Designing a minibinder against a Mormyridae galectin

The target is a galectin from Mormyridae: MNLTMTGMPLKATKQLKITAIPNLDARRFMISVGHQENATALIFDVRFNHQGDLRVIILNSLRNGSYSTEKREKHFLFQEAKEFEITITFNREEFHVKIPDDYPVSFPNCFGDDQYSFIQVFGDINIKSFNIE

We start from this minibinder: QGLSPSINPENAETFALILSPPLELEDALRVAEEARRRFPGVEVEVDEEGEISATLRLPIINDEITVDFSEGIPKALYSFLKKVAKKYGLNQ

Predicted starting complex, target first:
């Protein structure tokens, strides 16, 4: 199941908070922030066990069908069946993602924009809340 | 604060819940008909491949938006789509 938000932009002055619980048999979930599906400034791909990747976070961007250089984050504190909160903020230079237990992960904002109106969440989680404040 | 039947588009946010992968088209159309009946304020569409999209409009309040899947229409719609996914053996 896929949750997609369009309309009100996520502005650099705001933060995106997602609260969810990974399934007991979770393999992967992903959060995307961008302009549209093929123009995504932040791909935040959390892999419990997916395509040979075990308990790693993959960050990337997608522009005109081309992926950038991925960043692999091995600090993985997500747990199956345990509620988590992710907080995403950004400026024109960087995205900042707080993962459990408030661990910071950064990724370049290669698009350099200060607002994004396409947000997508999908994968092996049960979403509890979605907030822009 | 009021969710009104005539929501002003300037003060509303749209969220879509998309059931993937697609169902067989006949099944998708039946599910969509039931969803429209249960959730008359929700815009439900089925594409030609059988992908169901259910869209909510929620007010933007104090330059903030929250979708809380523990109550109200968001809970009921999310639960309905999860039951459909289970019934048809989709990703859960």
């Amino acid at each position: 199941m896929n949750l997609t938000m369009t309309g009100m932009p996520l502005k650099a002055t705001k933060q995106l908070k997602i609260t969810a619980i990974p399934n007991l048999d979770a393999r992967r979930f992903m959060i995307s922030v961008g302009h549209q599906e093929n123009a995504t400034a932040l791909i935040f791909d959390v892999r419990f066990n997916h395509q040979g990747d075990l308990r790693v976070i993959i960050l990337n961007s997608l522009r005109n069908g081309s992926y950038s250089t991925e960043k692999r984050e091995k600090h993985f504190l997500f747990q199956e069946a345990k509620e988590f909160e992710i907080t995403i903020t950004f400026n024109r230079e960087e995205f900042h993602v707080k993962i459990p237990d408030d661990y910071p992960v950064s990724f370049p904002n290669c698009f350099g924009d200060d607002q994004y109106s396409f947000i997508q969440v999908f994968g092996d989680i049960n979403i509890k809340s979605f907030n822009i404040e | 604060q009021g969710l009104s039947p005539s929501i002003n588009p300037e003060n509303a946010e749209t969220f879509a819940l998309i059931l993937s992968p697609p169902l067989e088209l006949e099944d998708a159309l039946r599910v969509a008909e039931e969803a429209r009946r249960r959730f008359p304020g929700v815009e439900v569409e089925v594409d030609e491949e059988g992908e169901i999209s259910a869209t909510l409009r929620l007010p933007i309040i104090n330059d903030e938006i929250t979708v809380d899947f523990s109550e109200g229409i968001p809970k009921a719609l999310y639960s309905f789509l999860k039951k459909v996914a289970k019934k048809y053996g989709l990703n859960q």

All the structures and binding effects here are predictions, and none is measured.

1. Carrying F69Y, the complex is predicted to be far less stable than with the starting design. The binder's loop residue F69 rests against target L3, I127 and K128 and pairs its backbone with K128. Tyrosine's hydroxyl may suit this largely nonpolar patch poorly, but the variant has no reliable pose to inspect.

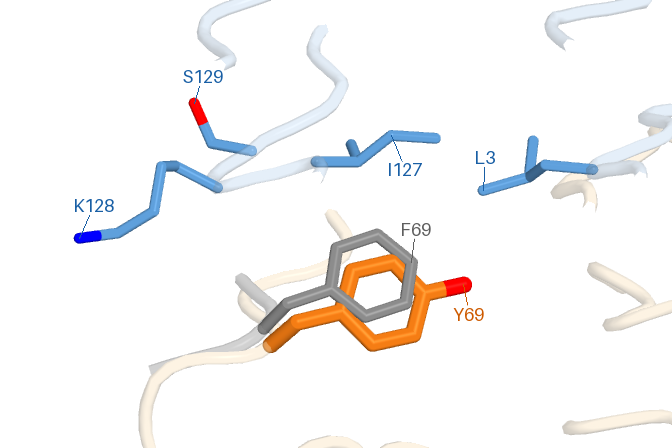
F69Y laid onto the earlier pose, with the old side chain gray, the new one orange, and target L3, I127, K128 and S129 blue. The close-ups each come from a single predicted structure, whose polar contacts are dashed; some don't hold up in repeat predictions, and the text doesn't count them.

2. Assuming the binder acquires F69D, we expect a far less stable complex. Again the binder cannot be placed with confidence. A short, charged aspartate is probably a poor replacement for the ring covering target L3 and I127.

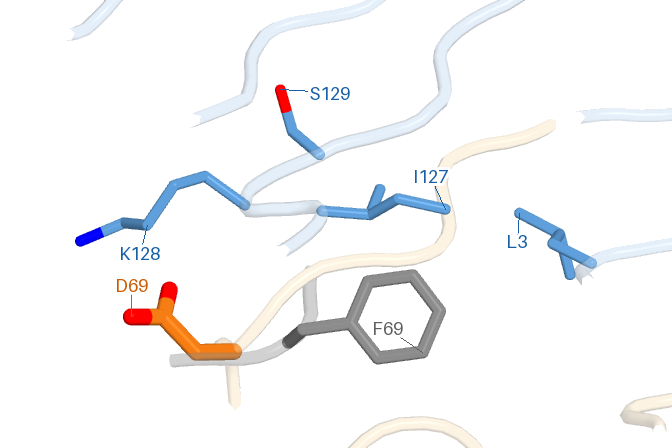
F69D with target L3, I127, K128 and S129.

3. On this prediction, L17Y/F69I would make binding much weaker. Binder L17, on strand 1, shares target L3 with F69, so both substitutions alter the same hydrophobic contact area. No trustworthy pose emerges, and we cannot separate their effects.

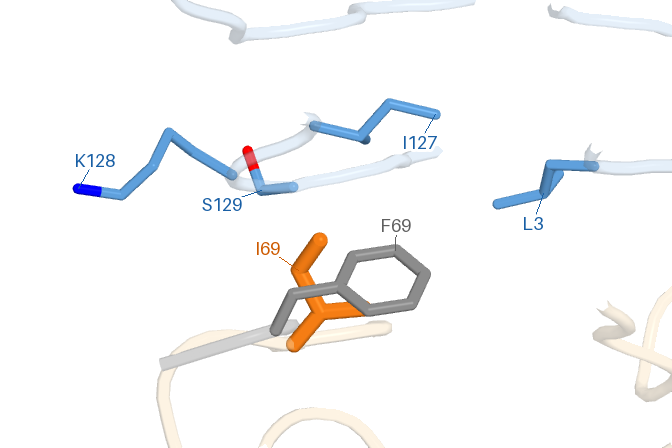
F69I laid onto the earlier pose, beside target L3, I127, K128 and S129.

4. Incorporating Y78F is predicted to reduce affinity. From binder helix 2, Y78 touches target M1 and I127 and hydrogen-bonds to the I127 backbone. Without the hydroxyl, the binder sits differently, with F78 against target M8. That bond may help set its orientation.

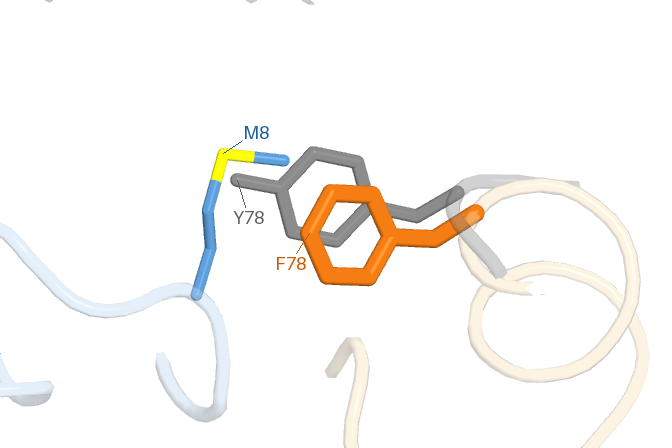
Y78F near target M8, with the old binder laid onto the new pose.

5. The Y78F/K82L variant's affinity is estimated to be lower than that of the current lead, still the starting design. Both helix 2 positions keep touching target M1, but neither new side chain can make the former hydrogen bonds to target I127 and N126. Nonpolar contact alone seems insufficient here.

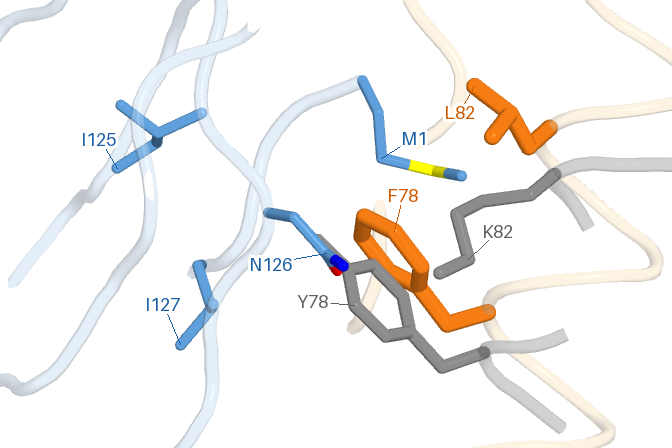
Y78F/K82L with target M1, I125, N126 and I127.

6. Carrying T66H/K83R, the modelled complex appears more stable, and this variant becomes the current lead. On binder strand 4, H66 keeps threonine's hydrogen bond to target N131 and also reaches E133. Nearby, binder D63 and E64 gain salt bridges to target K11 and K14 respectively, while binder E13 loses some contact. R83 has no lasting contact with the target, so H66 is the likelier contributor, though neither substitution is tested alone.

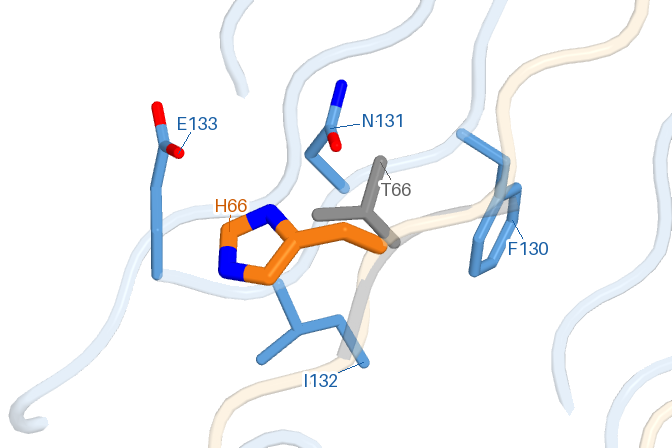
T66H with target F130, N131, I132 and E133.

7. Assuming the binder acquires S4V/L81A, the complex is expected to be far less stable. Binder S4 is a loop residue with no persistent target contact, whereas L81, on helix 2, leans on target M1. Shortening that leucine is the plausible cost, but paired substitutions and an uncertain pose leave this open.

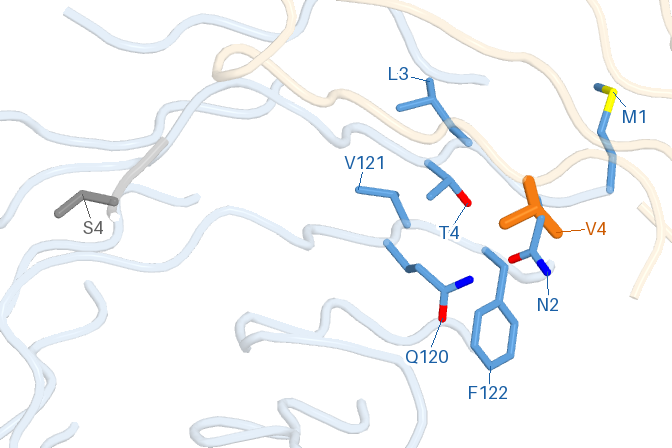
S4V laid onto the earlier pose, with target M1 to T4 and Q120 to F122.

8. On this prediction, T14A would make binding weaker. In the current lead, T14 on strand 1 only grazes target M5, T6 and G7, and alanine just brushes T6. The pose shifts and binder E64 loses its salt bridge to target K14, so the cost may be indirect.

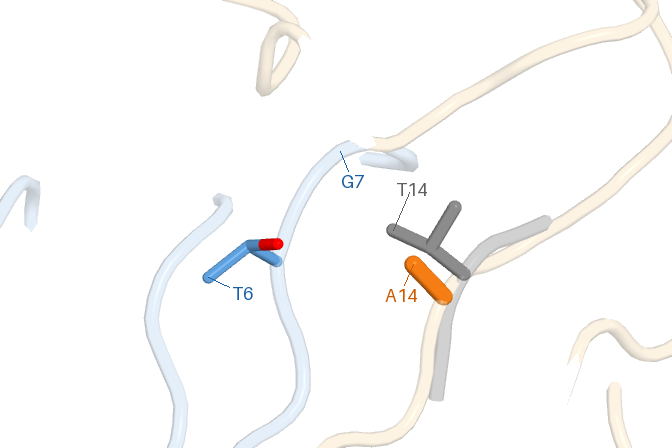
T14A with target T6 and G7.

9. Incorporating P74V/K82R is predicted to boost affinity, and both helix 2 substitutions join the current lead. K82 touches target M1 and hydrogen-bonds to N126. The longer arginine lies against both and donates a hydrogen bond to the target's I125 backbone. Target F130 also trades contact with binder F15 for V67. Position 74 has no steady partner either way, but replacing a helical proline could matter, so we cannot credit arginine alone.

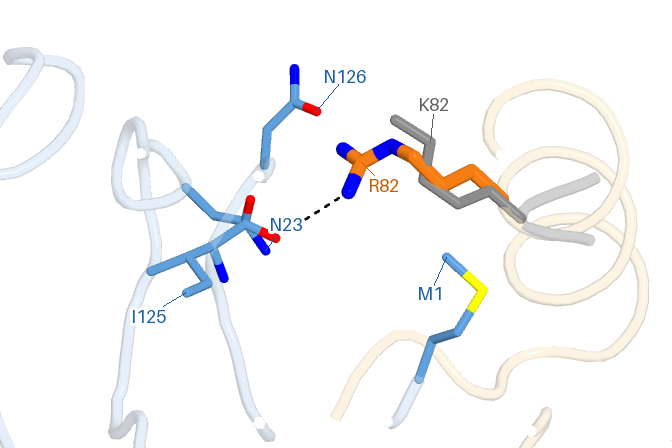
K82R with target M1, N23, I125 and N126.

10. The S70Q variant's affinity is estimated to be close to that of the current lead, which we keep. In this binder loop, glutamine lies against target K128, which serine hardly reaches. The pose shifts, adding some contacts but separating binder F15 from target L3 and binder L81 from target M1. Gains and losses may cancel.

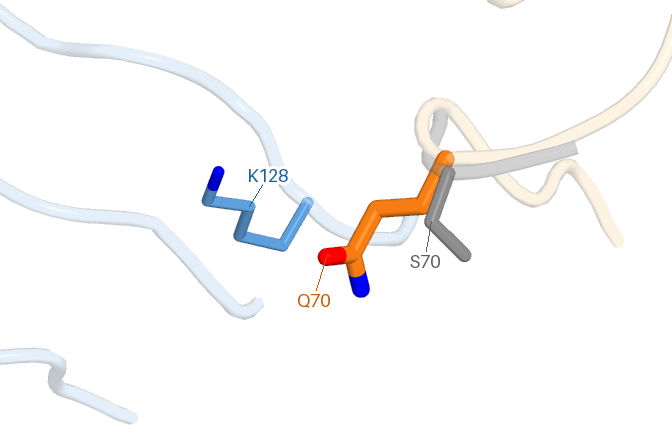
S70Q with target K128.

11. Carrying F69M, the computed complex appears far less stable. Methionine retains contact with target I127 and K128, including the backbone pairing, but loses L3 and S129. Taken with the earlier substitutions here, this suggests that hydrophobicity is not enough and the site prefers a flat, wholly nonpolar ring.

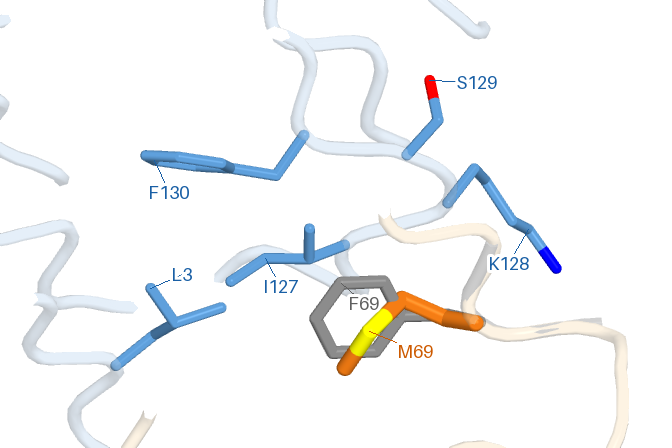
F69M with target L3 and I127 to F130.

12. Assuming the binder acquires A12P/H66I, we expect a complex about as stable as before, and the current lead stays. Binder loop position 12 holds no lasting contact in either form. Isoleucine gives up histidine's contacts with target N131 and E133 and, in a different pose, skims target T4. These contacts do not explain the unchanged outcome.

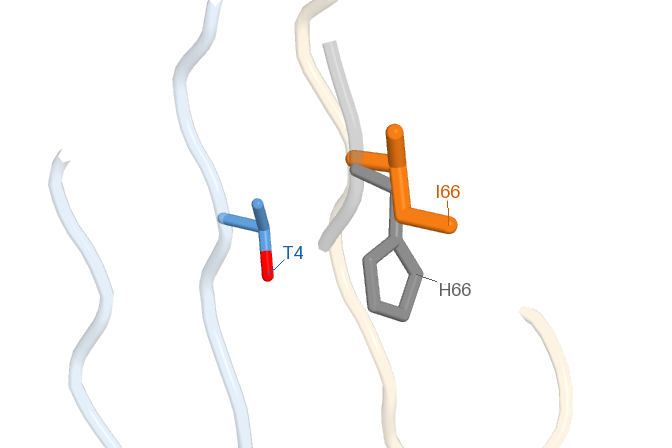
H66I near target T4, with the old binder laid onto the new pose.

13. On this prediction, F15H would make binding much weaker. F15, on binder strand 1, covers target L3 and M5. Histidine instead meets target G7 and M8, hydrogen-bonding to the G7 backbone, and the strand pairing slides two residues along the target. Binder V67 also loses its packing against target F130. The more polar ring probably serves this hydrophobic surface less well.

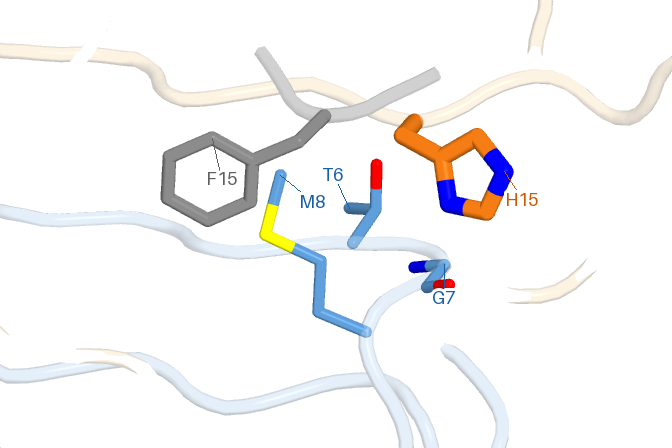
F15H near target T6, G7 and M8, with the old binder laid onto the new pose.

14. Incorporating S20N leaves predicted affinity about the same, so it is not carried forward. This strand 1 serine lightly touches target M1 and N2, while asparagine reaches target F122. Binder I65 meanwhile loses its packing against target I132, perhaps offsetting the gain.

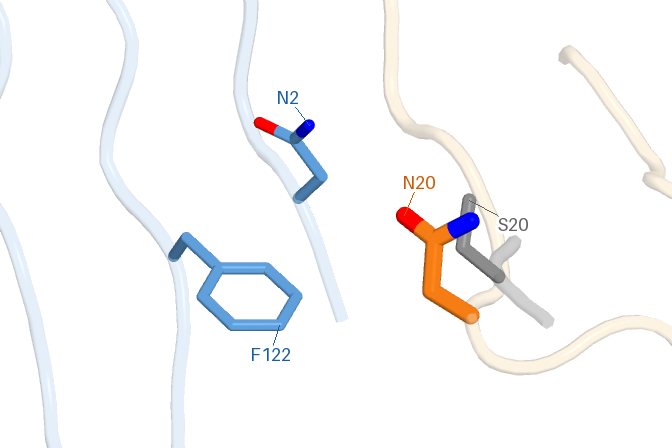
S20N with target N2 and F122.

15. The P21L variant's affinity is estimated to be far higher, and it becomes the current lead. Proline makes no sustained contact from strand 1, whereas leucine settles against target M1. The strand slides by two residues: binder A16 and I18 now pair with target T6 and T4 instead of T4 and N2, and binder L19 takes over from F15 against target L3. F15H produces the same slide with the opposite outcome, so the slide alone is not sufficient. Leucine probably helps by adding hydrophobic contact and removing proline's constraint on the backbone.

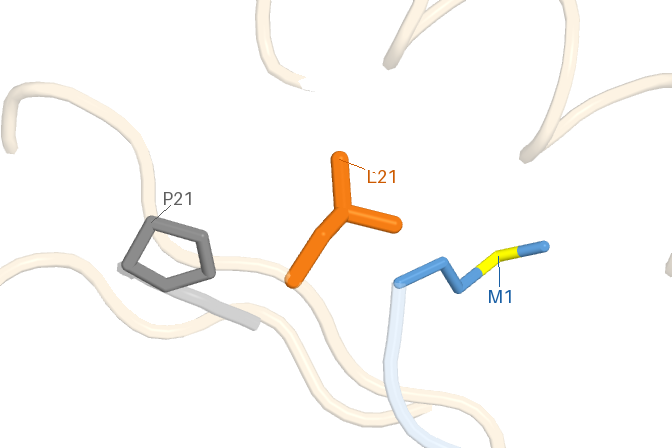
P21L near target M1, with the old binder laid onto the new pose.

16. Carrying F15Y, the modelled complex appears about as stable as with the current lead, which keeps F15. Either ring rests on target M5, and the added hydroxyl finds no evident partner. This position seems to tolerate a group that binder position 69 does not.

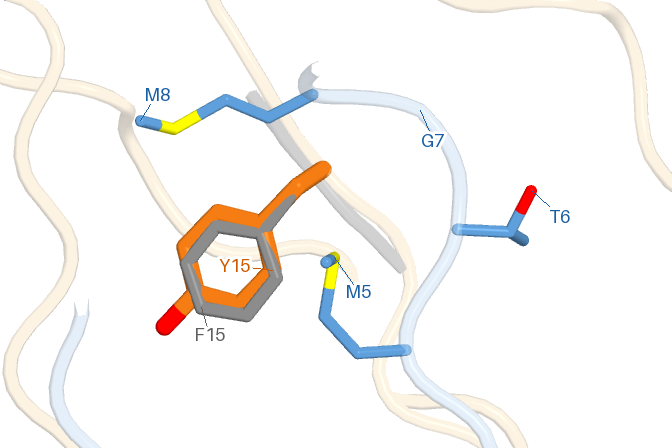
F15Y with target M5, T6, G7 and M8.

17. Assuming the binder acquires H66R/L81R, the complex is predicted to be far less stable. R66 turns histidine's contact with target E133 into a salt bridge, while R81 leaves target M1 to hydrogen-bond with N2. Binder L21 and R82 lose M1 too, and R82 loses its bond to the target's I125 backbone. Disrupting the cluster around M1 likely outweighs the new polar contacts, although neither substitution is isolated.

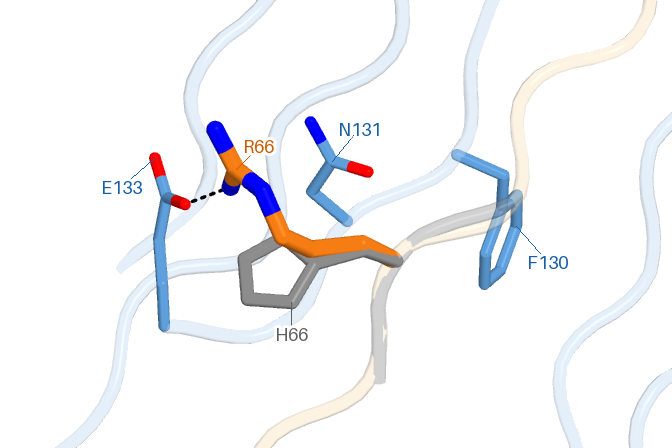
H66R with target F130, N131 and E133.

The best design overall is variant 15, which carries P21L/T66H/P74V/K82R/K83R. It has a confidently modelled interface and is predicted to bind far better than the start.

Its sequence is: QGLSPSINPENAETFALILSLPLELEDALRVAEEARRRFPGVEVEVDEEGEISATLRLPIINDEIHVDFSEGIVKALYSFLRRVAKKYGLNQ

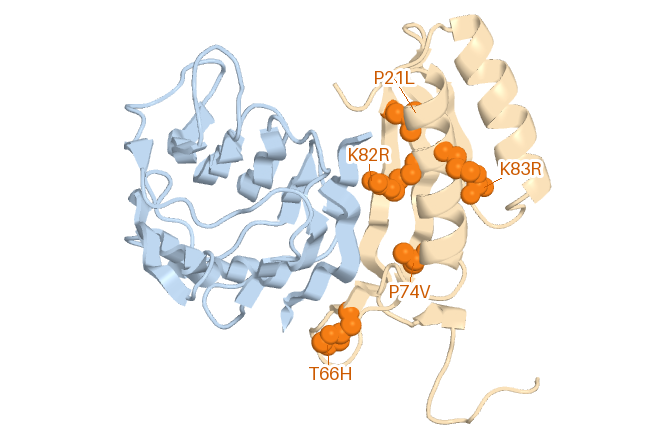
The final complex, with the target pale blue, the binder pale orange, and side chains that differ from the start as orange spheres.

So what does this target want? The predictions favor backbone pairing with both of its terminal strands. Binder A16, I18 and S20 pair with target T6, T4 and N2, while binder I65, V67 and F69 pair with target I132, F130 and K128.

Around that frame, they favor hydrophobic side chains. Binder position 69 calls for phenylalanine against target L3 and I127, while position 15 accepts phenylalanine or tyrosine against target M5. Binder L17 and L19 cover target L3, binder I60 and I65 meet target M8, and binder L21 and L81 gather around target M1. Beside that methionine, the predictions favor side chains that both pack and hydrogen-bond to the target's backbone, as binder Y78 and R82 do. Binder H66 touches target E133, but appears more replaceable.

The predictions argue against replacing binder F69, putting histidine at 15, trimming T14 to alanine or removing the Y78 hydroxyl, and probably against a small or charged residue at 81. A new contact seems to be worth little when it comes at the expense of existing hydrophobic packing.